Side-chain replacements in an antibody against a Sulfobacillus nucleotidyl transferase domain protein

The starting design was an antibody Fv whose heavy and light variable domains sat across helices and loops of a polymerase nucleotidyl transferase domain-containing protein from Sulfobacillus. All structures and binding outcomes here were computed, and none was measured.

Target sequence: MNSKSVEDRVVERIVTHFPAVERIILFGSHARKDARPDSDWDFLIIMPSEERTIRRGIVIRQVARIPGIPMDFLVRTPSEVQDGFPMMANDIVNEGKILYERPH

Starting design: VH: EVKLLESGGGLVQPGGSQKLSCAASGFSVSSSWMSWVRQAPGKGLEWIGEIISDSGKTNYTPSLKDKFIISRDNAKNTLYLQMSKVRSEDTALYYCARETDYGFQYWGQGTTLTVSS VL: DIVMTQAAFSNPVTLGTSASISCRSSKSLVESDGSILLYWYLQKPGQSPQLLIYQLSNRFSGVPDRFSSSGSGTDFTLRISRVEAEDVGVYYCAQLAGDTATFGGGTKLEIK

This is the structural model for those sequences.
Amino acid sequence: MNSKSVEDRVVERIVTHFPAVERIILFGSHARKDARPDSDWDFLIIMPSEERTIRRGIVIRQVARIPGIPMDFLVRTPSEVQDGFPMMANDIVNEGKILYERPH
Amino acid sequence: EVKLLESGGGLVQPGGSQKLSCAASGFSVSSSWMSWVRQAPGKGLEWIGEIISDSGKTNYTPSLKDKFIISRDNAKNTLYLQMSKVRSEDTALYYCARETDYGFQYWGQGTTLTVSS
Amino acid sequence: DIVMTQAAFSNPVTLGTSASISCRSSKSLVESDGSILLYWYLQKPGQSPQLLIYQLSNRFSGVPDRFSSSGSGTDFTLRISRVEAEDVGVYYCAQLAGDTATFGGGTKLEIK
């Protein structure tokens, strides 16, 4: 139970509550393996959404955050990622560690 | 580089119709939340409405709901604002804006619609 | 619809001193995760609006640290320490918490 990694716990919670998630990517210092002990965990969630961009992360954080572990969740639709969405989305997709990819 | 360029303004008679355009580059309008915001001379900013990414659903300020139609042409990467039965109070500078995680981060220079009196 | 209220003019300030600009919302802007979806924009004379502050208190990239914002769920204040001539313009608060976005009426910064 408590032996699960941060990555595994986040993936399990998101996929359980949002079955339409297509991909979850870890990026930033934890993906590069140069994180300090208090560094944020940075996740990109690729899923369909009709929610306003600035509100998408709210429900994800409610489901997946772990008390005491600082985390950021970025949510993008598949088409937003395909189009080279600003905010370094291409770098995240190319350099990040894929934690989950929906079958098919 | 993200750029937004509004066009289609000019002089219009009361009761007429007008269609404004917002040409986008550096991103796809189909994958972005886009808004129209206007500013009457000497007045503040007034949000008109939006078209959401992917599905293209639209939302409007309630008092403006039946006056404006927001649409897009994904092949031309262009956002539109269609107005009908324009009145003198529709005289304004019309901006398009792109919403990001930071809010309305990108704005065009605006296009001016003048409704003759 | 969430109404955003601002005074049309700030109290006039001398260059190099502080200014405060108030904004009030008709409903709370606090989301379920505690974030507050309040935004500040500056429109300098003859220019398009530019983003200053996002989600209550976060400065957007390139915004000087003399700009700060704080508030509750319905009452908000933008503070500008050491006002400079380039700060002249109209300051708008905006909310993105409701079903629609709304701007305040704008507050013009006055310098003595």

Numbering is sequential along each chain, and antibody residues are marked heavy or light. Heavy Glu50 and Glu99 formed salt bridges with target Arg52, and heavy Asp101 with target Arg76. Light Glu31 and Asp33 paired with Arg55 and Arg61 on a target helix that also presented the hydrophobic Ile54 and Ile58. Heavy CDR1 and CDR2 hydrogen-bonded to an acidic patch around target Glu80 and Asp83. This design served as the first lead.

The variant bearing light S32T and L37Y, both in CDR1, was predicted to bind less well than the current lead. Light Thr32 hydrogen-bonded to target Gln62, as the serine's backbone had. Light Tyr37 packed against target Ile54, Arg55 and Ile58 and bonded to the Ile54 backbone, where leucine had made little contact. The added contacts did not explain the decline.

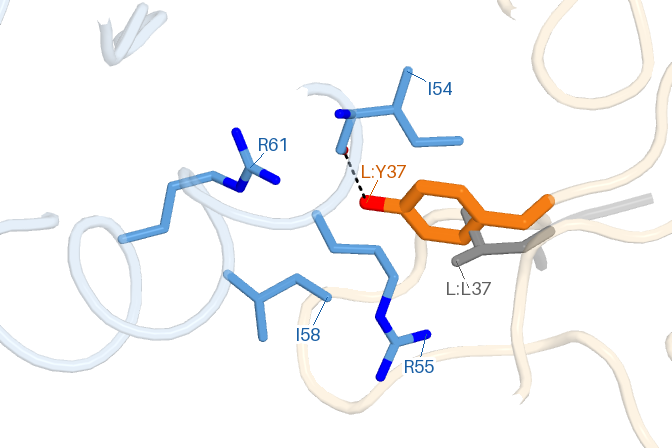
Light L37Y beside target Ile54, Arg55, Ile58 and Arg61, with the old side chain gray, the new one orange and target residues blue. Only one of the repeated predictions is pictured each time, with dashes for its possible hydrogen bonds; the text goes by what most predictions agree on, which may be fewer bonds.

Given heavy K57T in CDR2 and E99W in CDR3, the antibody was expected to bind far worse, and no reliable complex emerged. Heavy Lys57 had lacked a consistent contact, whereas heavy Glu99 had paired with target Arg52. Exchanging that acid for a bulky, neutral ring was the likelier cause.

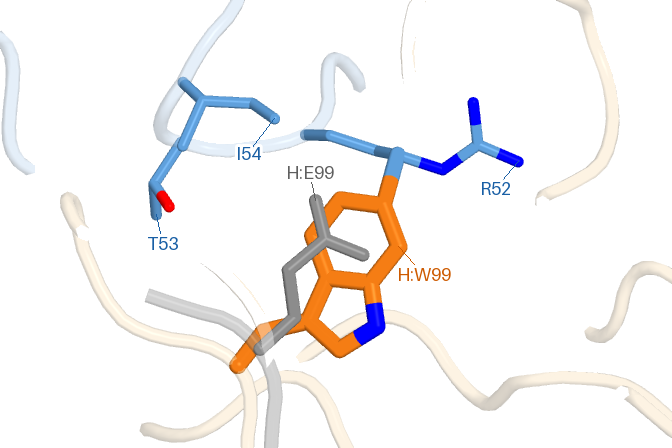
Heavy E99W with target Arg52, Thr53 and Ile54.

The predicted effect of heavy D101L in CDR3 with light L37E was a large reduction in binding, and the antibody could not be placed with confidence. Leucine could not keep the salt bridge to target Arg76, while glutamate put a charge where light Leu37 had grazed target Ile54 and Arg55. Either could have been responsible.

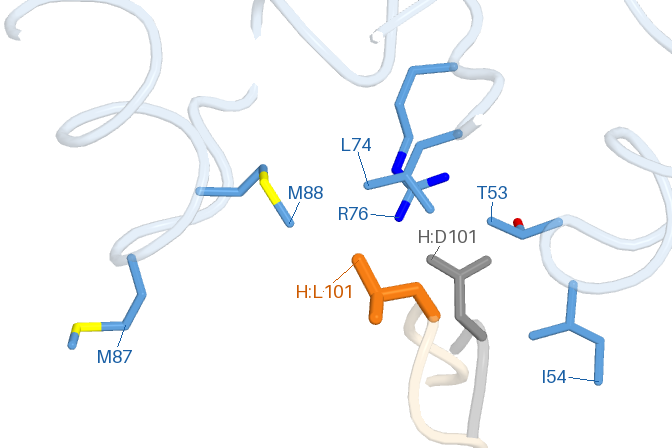
Heavy D101L with target Ile54, Leu74 and Arg76.

Taken together, heavy D54R and S55R in CDR2 appeared to disfavor binding strongly, leaving the modelled orientation uncertain. Heavy Asp54 had hydrogen-bonded to target Thr77 and Ser79, and heavy Ser55 had brushed target Glu50. Despite the nearby target acids, long cationic side chains may have fitted poorly in place of these short ones.

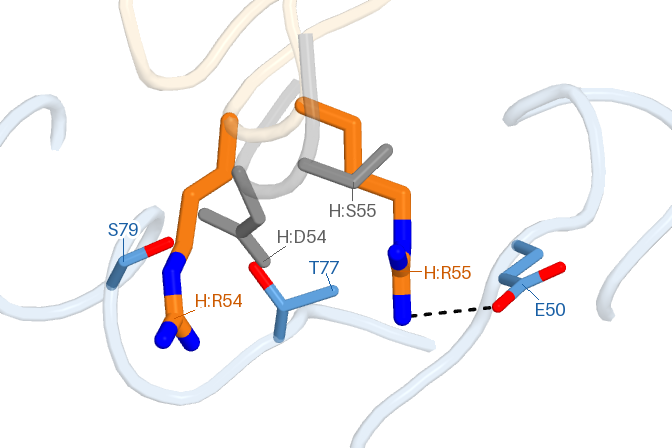
Heavy D54R and S55R with target Glu50, Thr77 and Ser79.

With heavy R98V and light L96F, one in each CDR3, predicted engagement with the target intensified. Heavy Val98 gave up the arginine's contact with target Pro86, and light Phe96 lay against target Ile54, where leucine had touched both Ile54 and Arg52. Heavy Glu99 and Asp101 gained packing on target Ile54 and Leu74, respectively. Removing a positive charge near an arginine-rich surface may have helped, as may the larger hydrophobic ring. This variant became the current lead.

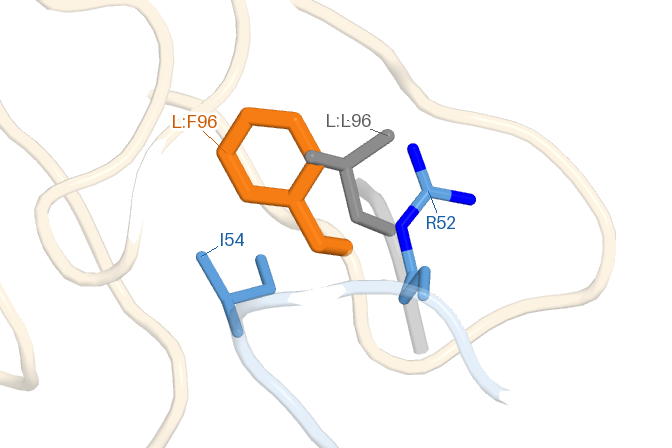
Light L96F with target Arg52 and Ile54.

Heavy S31K and light S35G, one in each CDR1, were predicted to preserve affinity. Heavy Lys31 replaced the serine's hydrogen bond to target Asp83 with a salt bridge and also bonded to target Gln82. Light Gly35 lost a marginal contact with target Ile58. The new charge pair brought no evident net gain, and neither replacement was kept.

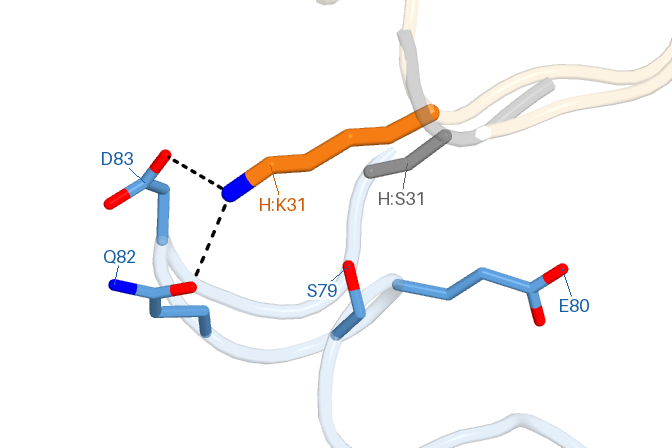
Heavy S31K with target Ser79, Glu80, Gln82 and Asp83.

The variant bearing heavy S30R in CDR1 and light Y39V was predicted to hold the target better than the current lead. Heavy Arg30 formed a salt bridge with target Asp83, which serine had scarcely reached, and heavy Ser28 gained a backbone hydrogen bond to target Gly84. Light Val39 largely surrendered the tyrosine's packing on target Ile54. Arginine suited the acidic patch, although its contribution was not isolated. Both replacements were carried forward.

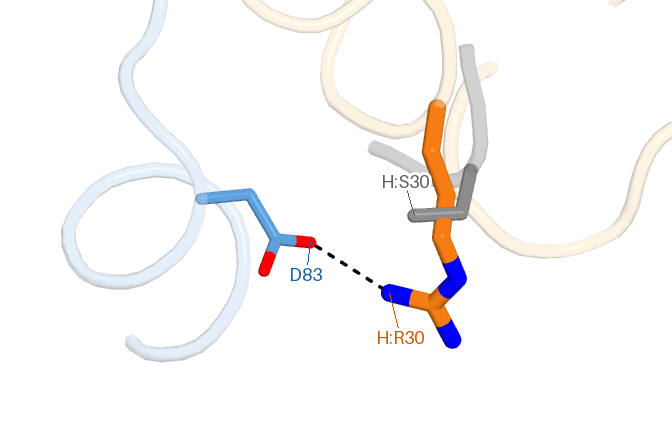
Heavy S30R with target Asp83.

Given heavy S53T in CDR2 and Y102I in CDR3, the antibody was expected to bind much as before. Heavy Thr53 lost the hydrogen bond to target Glu80, and heavy Ile102 left the tyrosine's contact with target Met87, only grazing Ile54. New packing by heavy Ser31 and Ser32 may have compensated. The lead was unchanged.

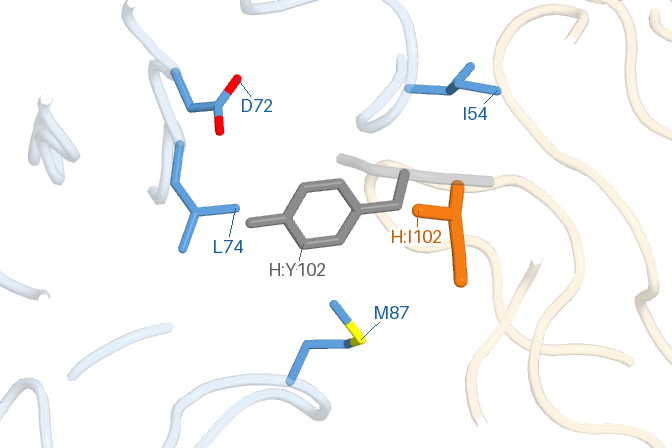
Heavy Y102I with target Ile54, Leu74 and Met87.

The computed effect of heavy D101V with light V39Y was a large reduction in binding. Heavy Val101 packed on target Thr53 and Leu74 but lost the salt bridge to Arg76 and a hydrogen bond to the Val75 backbone. Light Tyr39 regained its contact with target Ile54. Because earlier leads had tolerated that tyrosine, and heavy Leu101 had also accompanied a steep decline, the missing carboxylate was the stronger suspect.

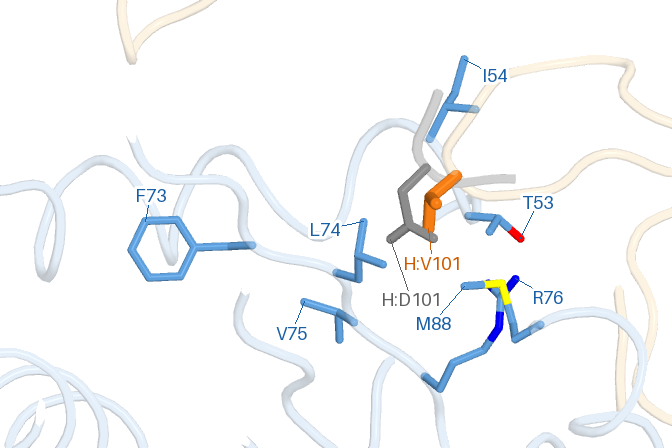
Heavy D101V with target Thr53, Leu74, Val75 and Arg76.

Taken together, light L37F and N58E appeared neutral for predicted binding and were set aside. Light Phe37 covered target Ile54, Arg55 and Ile58, as leucine already did in this lead, so the ring reached nothing new. Light position 58, in CDR2, made no lasting contact with either side chain.

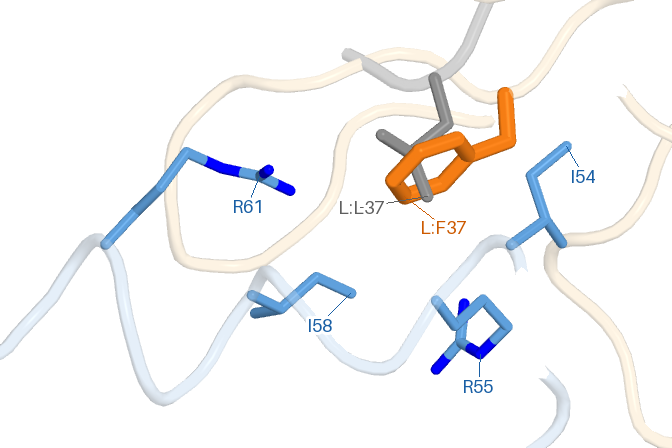
Light L37F with target Ile54, Arg55 and Ile58.

With heavy W33Y in CDR1 and light S32R, modelled engagement remained steady. Heavy Tyr33 kept the tryptophan's packing on target Arg52 and exchanged packing on Glu51 for a hydrogen bond to its backbone. Light Arg32 rested on target Gln62, which serine had only skimmed. Either aromatic ring seemed adequate against Arg52, and the lead stood.

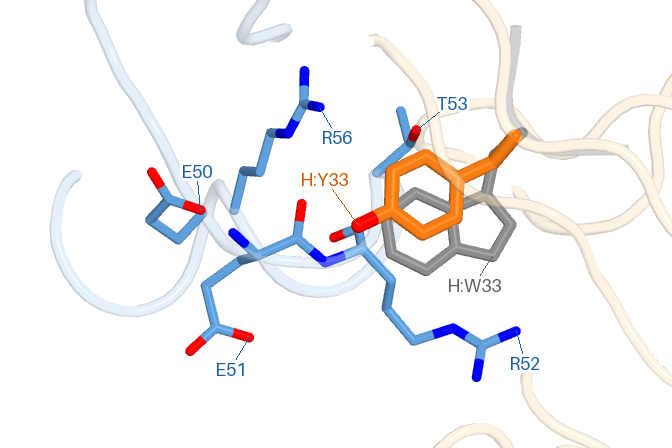
Heavy W33Y with target Glu51 and Arg52.

Heavy S32T in CDR1 and Y102D, compared with the current lead, were predicted to preserve affinity. Heavy Thr32 packed on target Phe85 and Pro86, extending the serine's faint contact, while heavy Asp102 lost the contact with target Met87. As with isoleucine, the tyrosine seemed dispensable. Neither replacement was retained.

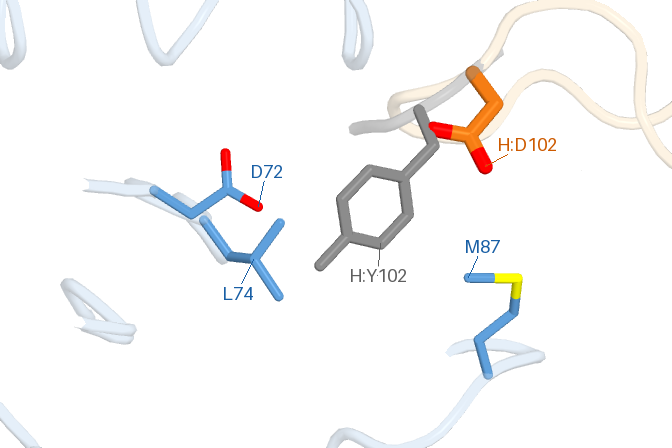
Heavy Y102D with target Asp72, Leu74 and Met87.

The variant bearing heavy S55G and D101E was predicted to bind more tightly than the current lead. Heavy position 55 had no persistent contact before or after. Heavy Glu101 kept the aspartate's interactions with target Leu74, Val75 and Arg76 and added packing on Thr53, while heavy Val2 and Phe27 settled against target Met87. The extra methylene plausibly improved the fit while preserving the charge, though glycine may also have relaxed CDR2. Both replacements entered the lead.

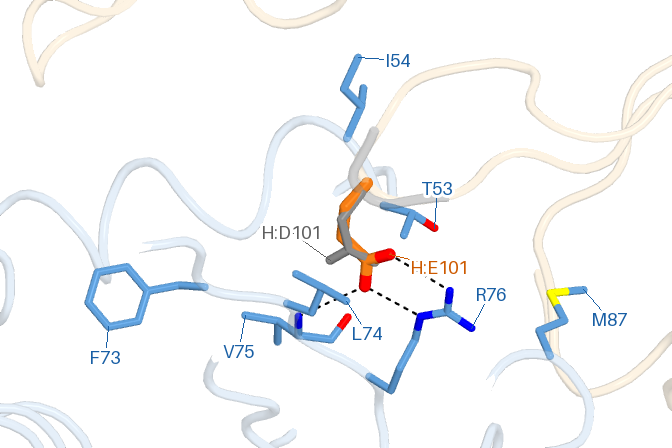
Heavy D101E with target Thr53, Leu74, Val75 and Arg76.

Given heavy V98R and light F96A, the antibody was expected to bind worse. Valine had by now come to pack on target Met87; heavy Arg98 instead touched Pro86 and brought its charge close to target Arg76. Light Ala96 still contacted target Ile54 and made a backbone hydrogen bond to Arg55, but lost the ring's packing on Arg52. Repulsion and reduced packing were both plausible causes.

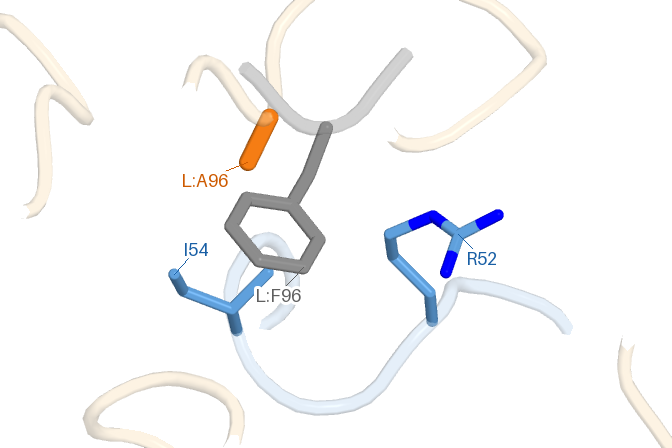
Light F96A with target Arg52 and Ile54.

The predicted effect of heavy W33R with light D33R was a large reduction in binding, with a shifted pose. Heavy Arg33 placed a positive charge against target Arg52, where tryptophan had packed. Light Arg33 lost the aspartate's salt bridge to target Arg61 and paired with Glu51 instead. Both replacements appeared ill suited to this basic surface.

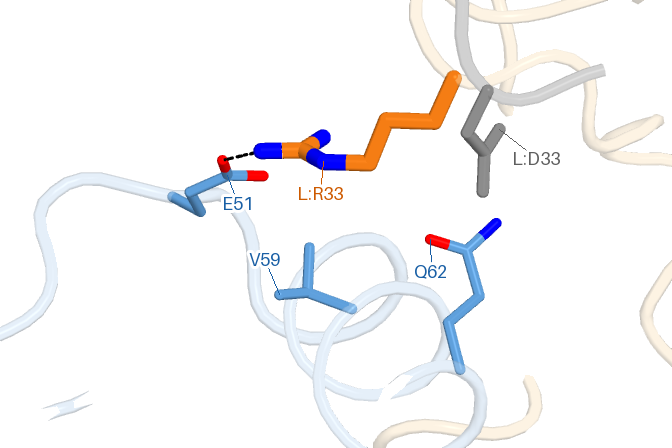
Light D33R with target Glu51, Val59 and Gln62, the old binder laid onto the new pose.

Taken together, heavy E101D and G103P in CDR3 appeared to disfavor binding in the prediction. Heavy Asp101 kept the salt bridge to target Arg76 but lost the Thr53 packing and the Val75 backbone bond. Heavy Pro103 pressed on target Ile54, which glycine had hardly met, and heavy Glu99 lost its salt bridge to target Arg52. The shorter acid, a stiffer loop or both may have been responsible.

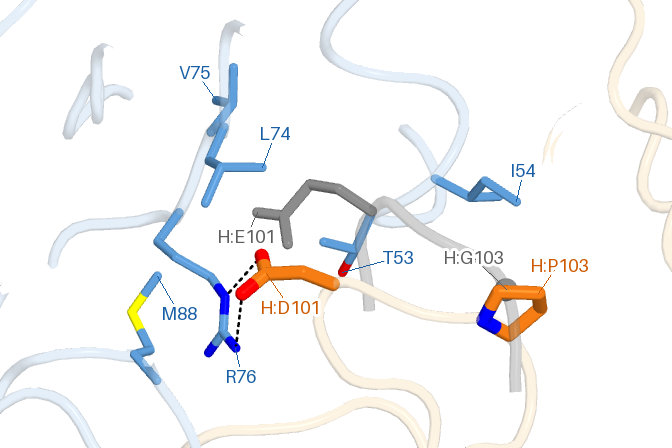
Heavy E101D and G103P with target Thr53, Ile54, Val75 and Arg76.

With heavy R30Y and S32M, predicted engagement remained steady. Heavy Tyr30 traded the arginine's bonds to target Gln82 and Asp83 for a neutral hydrogen bond to Asp83. Heavy Met32 packed on target Arg76, Pro86 and Met87, far beyond the serine's reach, perhaps offsetting the lost salt bridge. The lead was retained.

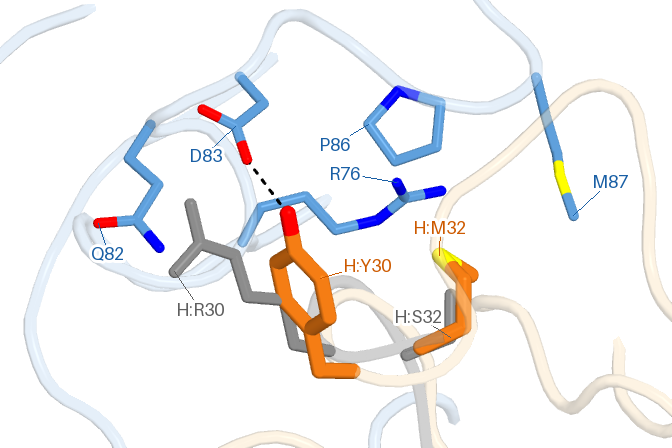
Heavy R30Y and S32M with target Arg76, Asp83, Pro86 and Met87.

The best design therefore carried heavy S30R, S55G, R98V and D101E with light Y39V and L96F. It was predicted to bind far better than the starting design, through a confidently modelled interface.

Final design: VH: EVKLLESGGGLVQPGGSQKLSCAASGFSVRSSWMSWVRQAPGKGLEWIGEIISDGGKTNYTPSLKDKFIISRDNAKNTLYLQMSKVRSEDTALYYCAVETEYGFQYWGQGTTLTVSS VL: DIVMTQAAFSNPVTLGTSASISCRSSKSLVESDGSILLVWYLQKPGQSPQLLIYQLSNRFSGVPDRFSSSGSGTDFTLRISRVEAEDVGVYYCAQFAGDTATFGGGTKLEIK

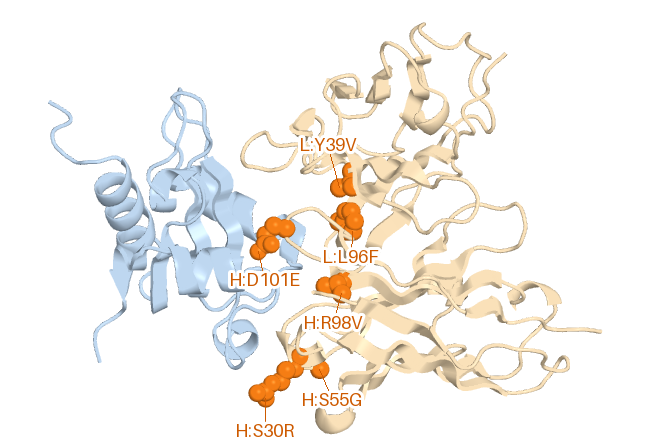
The final complex, with the target pale blue, the binder pale orange and side chains that differ from the start as orange spheres.

Overall, the predictions favored acids facing the target's arginines: heavy Glu50 and Glu99 at Arg52, light Glu31 at Arg55, light Asp33 at Arg61, and an acid at heavy 101, preferably glutamate, at Arg76. Heavy Glu50 and light Glu31 were never varied, and all replacements came in pairs, so individual roles remained inferences. Around these charges, the models favored an aromatic ring at heavy 33 against target Arg52, phenylalanine at light 96 and leucine or phenylalanine at light 37 along the target's Ile54 helix, and valine at heavy 98 beside target Met87. Target Asp83 suited arginine or another hydrogen-bond donor at heavy 30. The changes to avoid, by these predictions, were hydrophobic side chains in place of the acids at heavy 99 and 101, and arginine at heavy 33, heavy 98, light 33 or the heavy 54 and 55 pair.